Side-chain substitutions in a minibinder against an AlpA family phage regulatory protein

The target was an AlpA family phage regulatory protein from Gammaproteobacteria.

Target sequence: MSSLSEMAKRLGVSRMTLSHYANGTRGMGNFPKPVAGVLSGSVLYAWHEVADWLYQQNKISQPDYDVAKAAGAF

Starting binder sequence: SPSEEAKRRGLANQIRFFVKYMRRKMLRKAKAGLLSPKKLKKLIKIIKTLIRRAEKLGLPKQARMAKSLLAMAEKFKAEVEARDNS

Predicted structure:
């Protein structure tokens, strides 16, 4: 599980950009839902689901996607 | 250049996260008896790619971290294969 800030660093995308994806104000919608912390204020996401979404939106490189997919499939 | 520096930083962060995440997951699966030689083979290929990229971009610390994960993955793969043949 990862915060948007952590994923931003990992994927080379600004936290603001990921926030816009999560809010639905950018991209084609259907950004993955948080997996934890929605009510507590610390919102966490499944890293592989976010990677899949970014891949479908052409926002992540193939090598970076391959790493995320391998981690999720293991 | 700033673009190359951003690329190096991104890869360093990716390797640090990947190594921490996969070490923990591999240990959990080992304890549960759920390690698969086929999945370990695929994981080993990805780790070797990360090592190569880290070395190409001048990230020796991250290359060492990934090599430590590689050694662990290869040890578990050998152990699982030995068990399956006994």
């Amino acid at each position: 599980m990862s915060s948007l800030s952590e994923m931003a660093k990992r994927l080379g995308v600004s936290r603001m950009t990921l926030s816009h994806y999560a809010n639905g104000t950018r991209g084609m919608g259907n950004f993955p839902k948080p997996v934890a912390g929605v009510l507590s204020g610390s919102v966490l996401y499944a890293w592989h689901e976010v990677a899949d979404w970014l891949y479908q939106q052409n926002k992540i490189s193939q090598p970076d996607y391959d790493v995320a997919k391998a981690a999720g499939a293991f | 250049s700033p673009s190359e520096e951003a690329k190096r930083r991104g890869l360093a962060n990716q390797i640090r996260f990947f190594v921490k995440y996969m070490r923990r997951k591999m240990l959990r699966k080992a304890k549960a008896g759920l390690l698969s030689p086929k999945k370990l083979k695929k994981l080993i290929k990805i780790i070797k790619t990360l090592i190569r990229r880290a070395e190409k971009l001048g990230l020796p610390k991250q290359a060492r971290m990934a090599k430590s994960l590689l050694a662990m993955a290869e040890k578990f793969k050998a152990e699982v294969e030995a068990r399956d043949n006994s």

All structures and binding outcomes described here were computed predictions, not measurements.

Trial 1. The starting binder, the first template, received Q14I/A32K. Its Gln14 had hydrogen-bonded to target Asp64, while Ala32 had no steady contact. This form was predicted to grip the target more tightly and became the template. Ile14 lay against target Leu11, Gly12 and Asp64, and binder Asn13 and Tyr21 gained contacts with target Lys9 and Trp47, respectively. Since Lys32 made no steady contact, nonpolar packing at position 14 was the likelier explanation, although the substitutions were not separated.

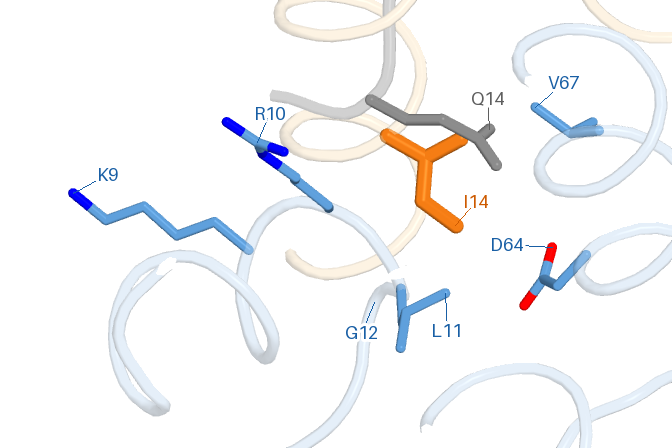
Q14I near target Leu11, Gly12 and Asp64, with the old side chain gray, the new one orange and target residues blue. Each close-up shows one of several predicted models, with close polar atoms joined by dashes; the text follows the consensus of the predictions, so the two can differ.

Trial 2. Y21D/T49S replaced binder Tyr21, which had touched target Trp47 and Ala71, and Thr49, which had no regular partner. Predicted recognition improved, and both substitutions were carried forward. Asp21 formed a salt bridge with target Arg10, binder Phe17 exchanged target Trp47 for Lys9, and Ser49 remained unengaged. The charge pair may have been worth more than the aromatic contacts lost.

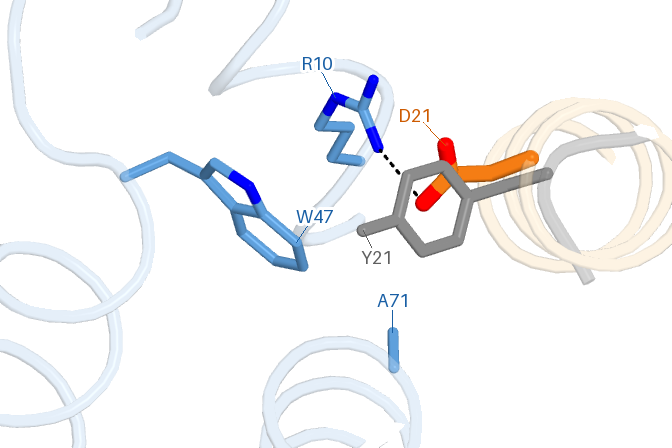
Y21D beside target Arg10, Trp47 and Ala71.

Trial 3. I46V/Q62K altered binder Ile46, which had rested on target Asp66, Val67 and Ala70, and Gln62, a third-helix residue without steady contact. For modelled binding, the pair was about neutral, and the template was kept. Val46 retained Val67 and Ala70 but no longer reached Asp66, suggesting that this last contact mattered little. Lys62 found no partner.

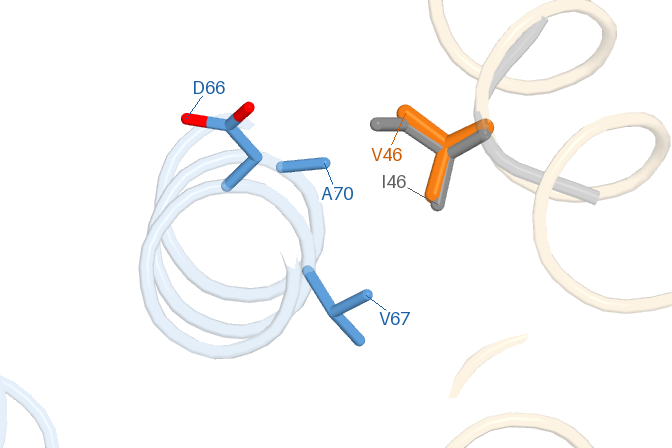
I46V against target Asp66, Val67 and Ala70.

Trial 4. K39R/I46M changed the binder's second helix, where Lys39 had met target Phe74 and Ile46 had met Asp66, Val67 and Ala70. This form was predicted to hold the target far less tightly and was dropped. Both new residues kept those partners. In the binder's first helix, however, Asp21 lost its salt bridge, Ile14 left target Leu11 and Gly12 for Val67, and Asn13 hydrogen-bonded to the backbone of target Lys9. The longer side chains may have shifted the whole binder.

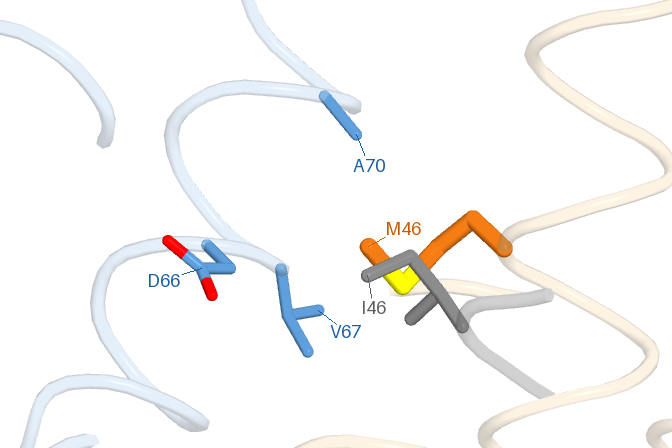
I46M against target Asp66, Val67 and Ala70.

Trial 5. F18R/L50P replaced binder Phe18 and Leu50, which had both touched target Val67, with Phe18 also reaching Ala71. Computed recognition was far poorer than in the template, and the variant could not be placed reliably on the target. A charge on a nonpolar patch or a proline within a helix could each have been responsible.

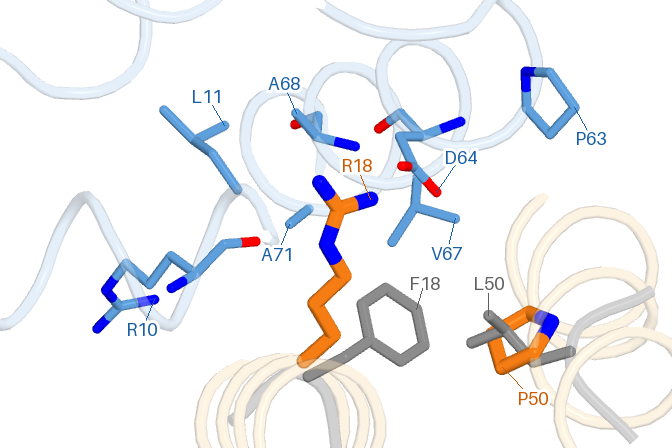
F18R/L50P laid onto the template's pose, near target Val67 and Ala71.

Trial 6. N13R/I14V altered binder Asn13, which had touched target Lys9, and Ile14, which had covered Leu11, Gly12 and Asp64. For predicted binding, the pair was detrimental and was not kept. Arg13 still met Lys9, but Val14 only grazed the target from Lys9 to Gly12 and at Val67. Valine was perhaps too short, and arginine beside a lysine may have added repulsion.

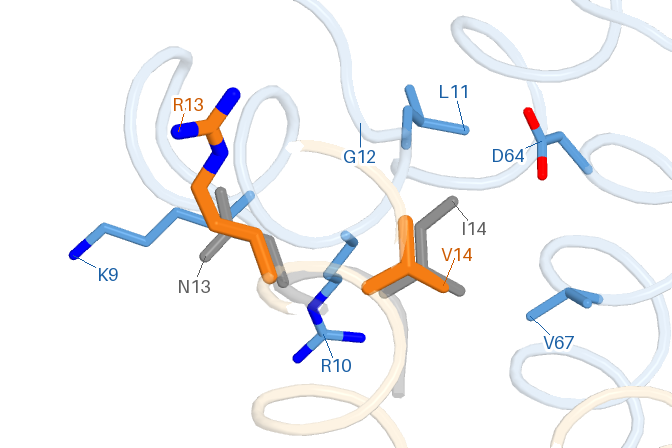
N13R/I14V near target Lys9, Leu11, Gly12 and Asp64.

Trial 7. I14Q/D21L exchanged binder Ile14, the partner of target Leu11, Gly12 and Asp64, and binder Asp21, the partner of target Arg10. The resulting form was expected to grip less tightly than the template. Gln14 hydrogen-bonded to the Arg10 backbone and touched target Val67, while Leu21 leaned on target Trp47. These contacts apparently did not repay the combined loss of the isoleucine and the salt bridge.

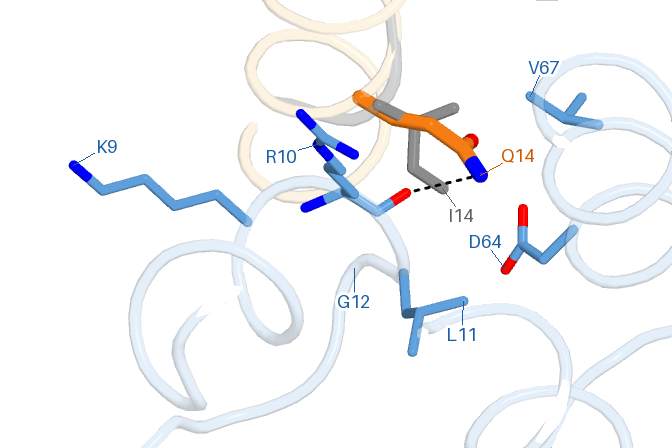
I14Q near target Arg10, Leu11, Asp64 and Val67.

Trial 8. G10A/K25N changed binder Gly10, which had brushed target Gly12, and Lys25, which had touched target Phe74 and hydrogen-bonded to the Ala71 backbone. Predicted recognition roughly equalled that of the template, which was retained. Ala10 settled against Gly12, and Asn25 kept Phe74 but lacked the hydrogen bond. Either that bond contributed little or the alanine compensated for it.

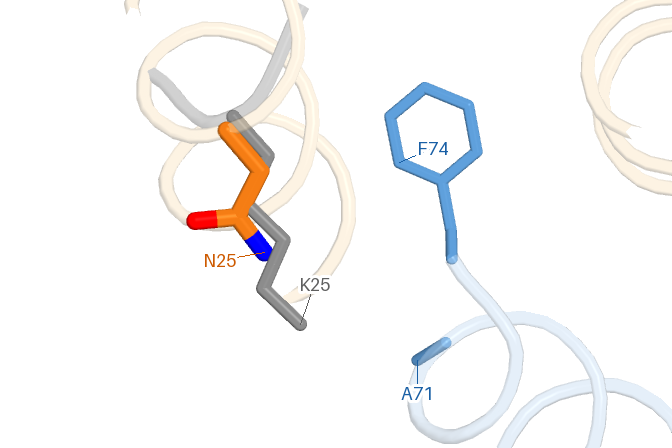
K25N beside target Ala71 and Phe74.

Trial 9. I14F/F17H replaced binder Ile14, which had sat against target Leu11, Gly12 and Asp64, and Phe17, which had lain along target Lys9 and Arg10. For computed binding, the combination was strongly detrimental and was discarded. No dependable complex emerged, so contacts could not explain the result. A rigid ring may have been too bulky at position 14, or histidine ill suited to its basic neighbors.

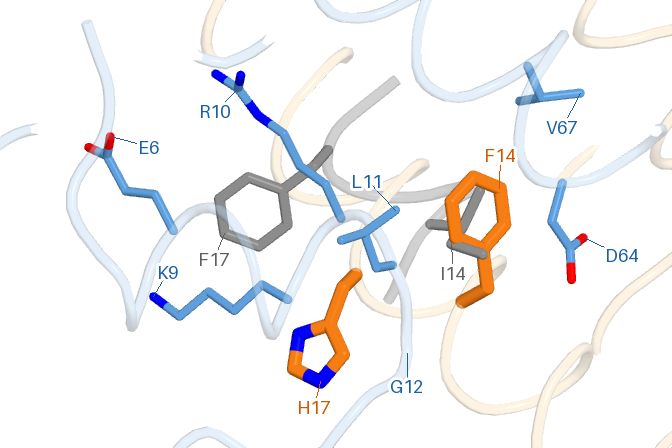
I14F/F17H near target Lys9, Arg10, Leu11 and Asp64.

Trial 10. N13Q/L43W enlarged binder Asn13 and Leu43, which had touched target Lys9 and Phe74, respectively. This form was predicted to grip far less tightly than the template, and its position on the target was uncertain. Crowding of Phe74 by tryptophan seemed a likelier cause than the modest extension to glutamine, but neither was tested alone.

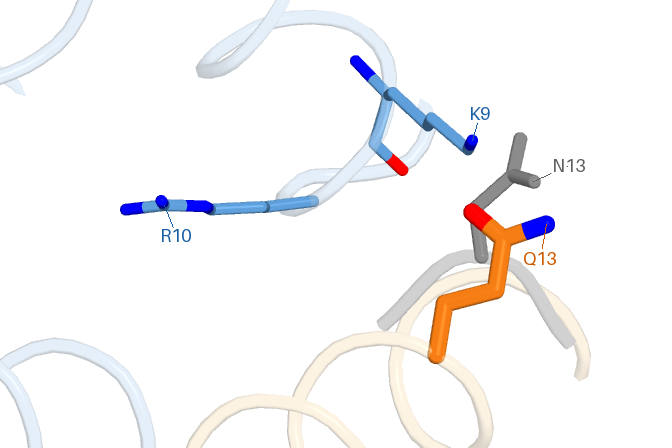
N13Q beside target Lys9 and Arg10.

Trial 11. I14M/D21L again replaced binder Ile14, next to target Leu11, Gly12 and Asp64, and Asp21, paired with target Arg10. Modelled recognition was about equal to that of the template, which stayed unchanged. Met14 reached target Arg10, Trp47, Asp64 and Val67, whereas Leu21 only skimmed Ala71. Binder Lys25 gained a hydrogen bond to the backbone of target Phe74, and binder Phe17 lost target Lys9. This variant differed from that of trial 7 only at position 14, so methionine outperformed glutamine there, perhaps by packing broadly enough to offset the missing salt bridge.

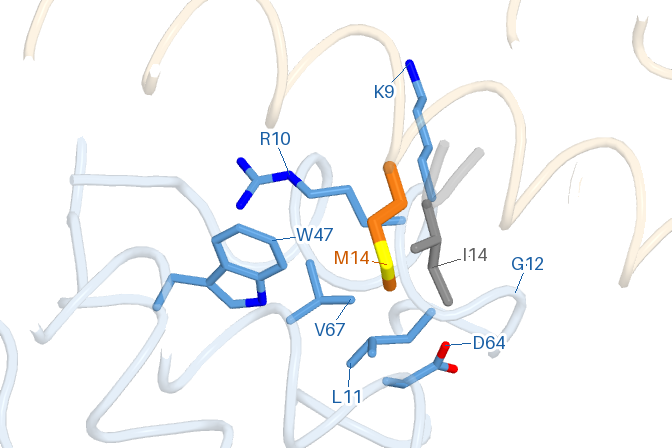
I14M among target Arg10, Trp47, Asp64 and Val67.

Trial 12. K20G/D21G removed the side chains of binder Lys20, which had no lasting contact, and Asp21, which had bridged to target Arg10. The change was detrimental to predicted binding and was not adopted. Neither glycine engaged the target steadily. The lost charge pair probably contributed, and adjacent glycines may also have loosened the helix.

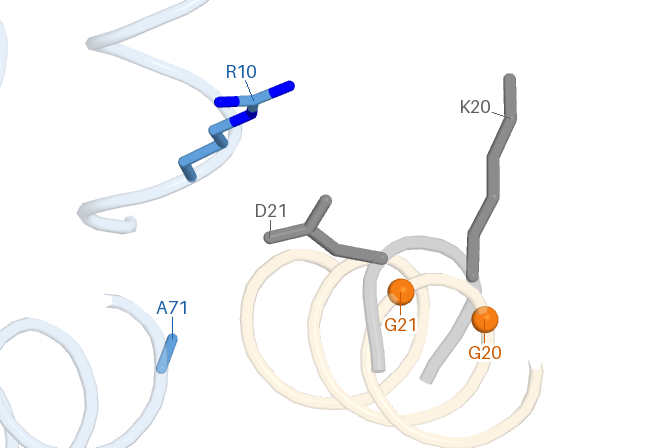
K20G/D21G near target Arg10 and Ala71.

Trial 13. D21Y/M26L restored the binder's original tyrosine in place of Asp21, the partner of target Arg10, and replaced Met26, which had touched target Phe74. The modelled grip of this form was weaker than the template's. Tyr21 returned to target Trp47 and Ala71, binder Phe17 moved back from target Lys9 to Trp47, and Leu26 kept Phe74. This mirror of trial 2 suggested a preference for aspartate over tyrosine, though a cost from Leu26 was not excluded.

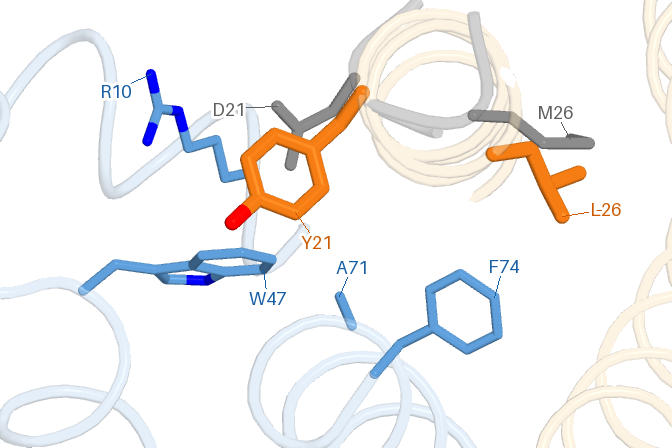
D21Y/M26L near target Arg10, Trp47, Ala71 and Phe74.

Trial 14. F17T/K20R changed binder Phe17, which had rested on target Lys9 and Arg10, and Lys20, which had no steady partner. Predicted recognition improved, and the variant became the template. Thr17 kept both contacts, and Arg20 formed a salt bridge with target Glu6 despite lying near the like charge of Arg10. The smaller threonine may have made room for the arginine, but their contributions were not separated.

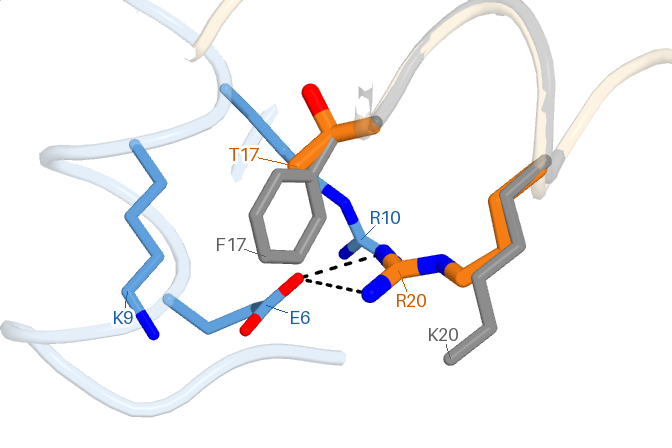
F17T/K20R beside target Glu6, Lys9 and Arg10.

Trial 15. F18I/R53M replaced binder Phe18, which had covered target Val67 and Ala71, and Arg53, which had formed a salt bridge with target Asp64. For modelled binding, the pair was severely detrimental and was set aside. No trustworthy bound arrangement was found. Methionine could not supply the charge, and isoleucine may have underfilled the space left by the ring.

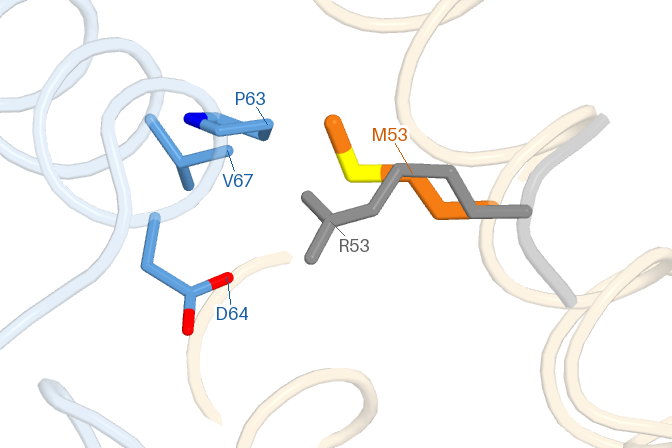
R53M laid onto the template's pose, near target Pro63, Asp64 and Val67.

Trial 16. M22V/K25W altered binder Met22 and Lys25, both of which had engaged target Ala71 and Phe74. This form was predicted to hold the target much less tightly than the template. Val22 and Trp25 kept only Phe74, while binder Met26 and Lys29 lost that ring and Ile14 lost target Asp64. A shorter side chain beside a much bulkier one probably distorted the fit around Phe74.

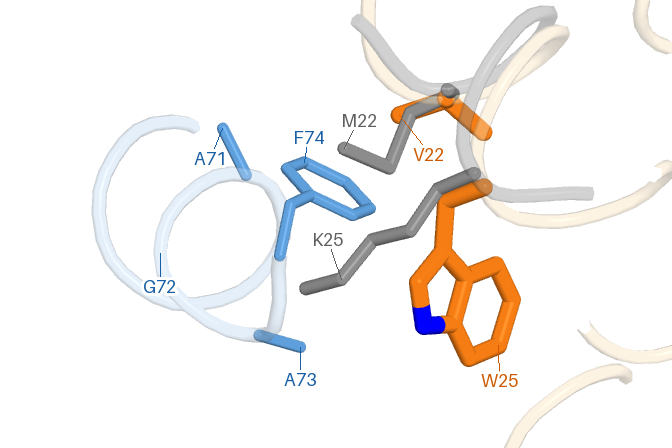
M22V/K25W beside target Ala71, Gly72, Ala73 and Phe74.

Trial 17. T17H/L27R replaced binder Thr17, which had touched target Lys9 and Arg10, and Leu27, which had no persistent contact. Computed recognition was poorer than in the template. His17 kept the same partners and Arg27 gained none, but binder Arg20 lost its salt bridge with target Glu6. The ring may have obstructed that pairing, although an effect of Arg27 on the binder's fold was also possible.

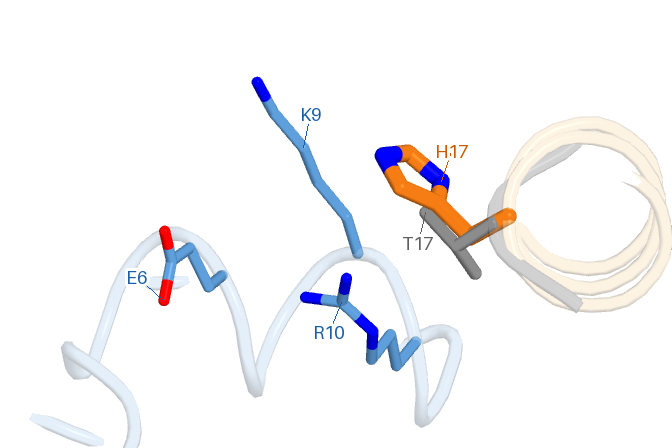
T17H beside target Glu6, Lys9 and Arg10.

Trial 18. L43P/L50I changed binder Leu43 and Leu50, which had met target Phe74 and Val67, respectively. For predicted binding, the pair was highly detrimental, and the template stood. The variant had no well-defined placement on the target. Proline probably disturbed the second helix, leaving the effect of Ile50 unknown.

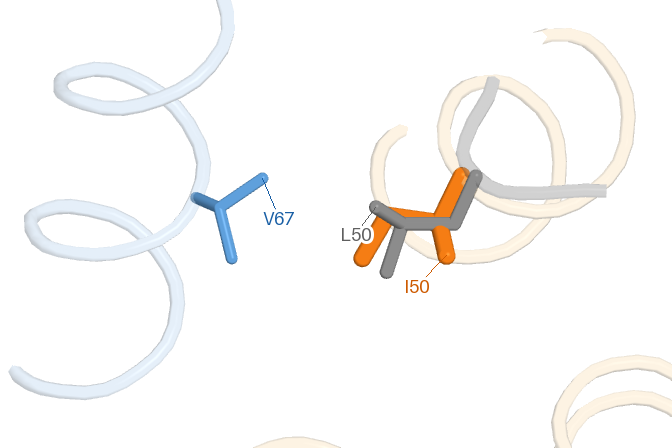
L50I laid onto the template's pose, beside target Val67.

The best design was the template from trial 14. It carried Q14I/F17T/K20R/Y21D/A32K and was predicted to bind far better than the starting binder, with a confidently modelled interface.

Final binder sequence: SPSEEAKRRGLANIIRTFVRDMRRKMLRKAKKGLLSPKKLKKLIKIIKSLIRRAEKLGLPKQARMAKSLLAMAEKFKAEVEARDNS

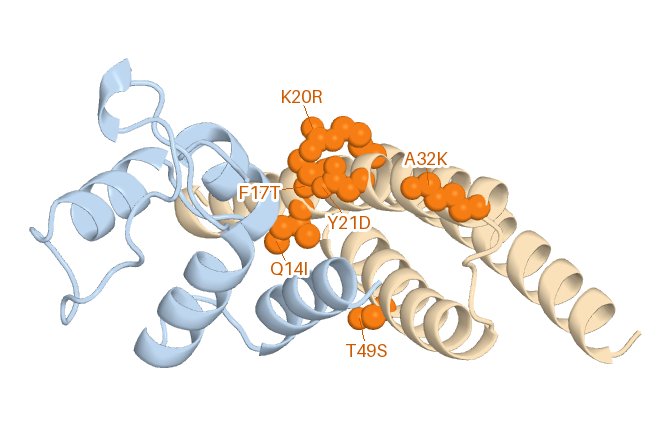
The final complex, with the target pale blue, the binder pale orange and side chains differing from the start as orange spheres.

The predictions favored a largely nonpolar interface bordered by complementary charges. Binder Phe18, Met22, Ile46 and Leu50 covered the target helix at Val67, Ala70 and Ala71. Target Phe74 was surrounded by binder Met22, Met26, Leu40 and Leu43, together with Lys25, Lys29 and Lys39. Binder Arg20, Asp21 and Arg53 paired with target Glu6, Arg10 and Asp64, respectively. Binder position 14 was best served by a sizeable, nonaromatic hydrophobic residue, either isoleucine or, alongside Leu21, methionine, and position 17 by a small threonine accompanying Arg20. Valine at 46 and asparagine at 25 were tolerated in the variants tried.

Because substitutions came in pairs, the features to avoid were inferred rather than isolated. The predictions disfavored proline or consecutive glycines in the binder's contact helices, tryptophan at 25 or 43 beside target Phe74, histidine at 17, and glutamine, valine or phenylalanine at 14. They also disfavored lengthening residues 39 and 46 together, and giving up Phe18 along with either Leu50 or Arg53.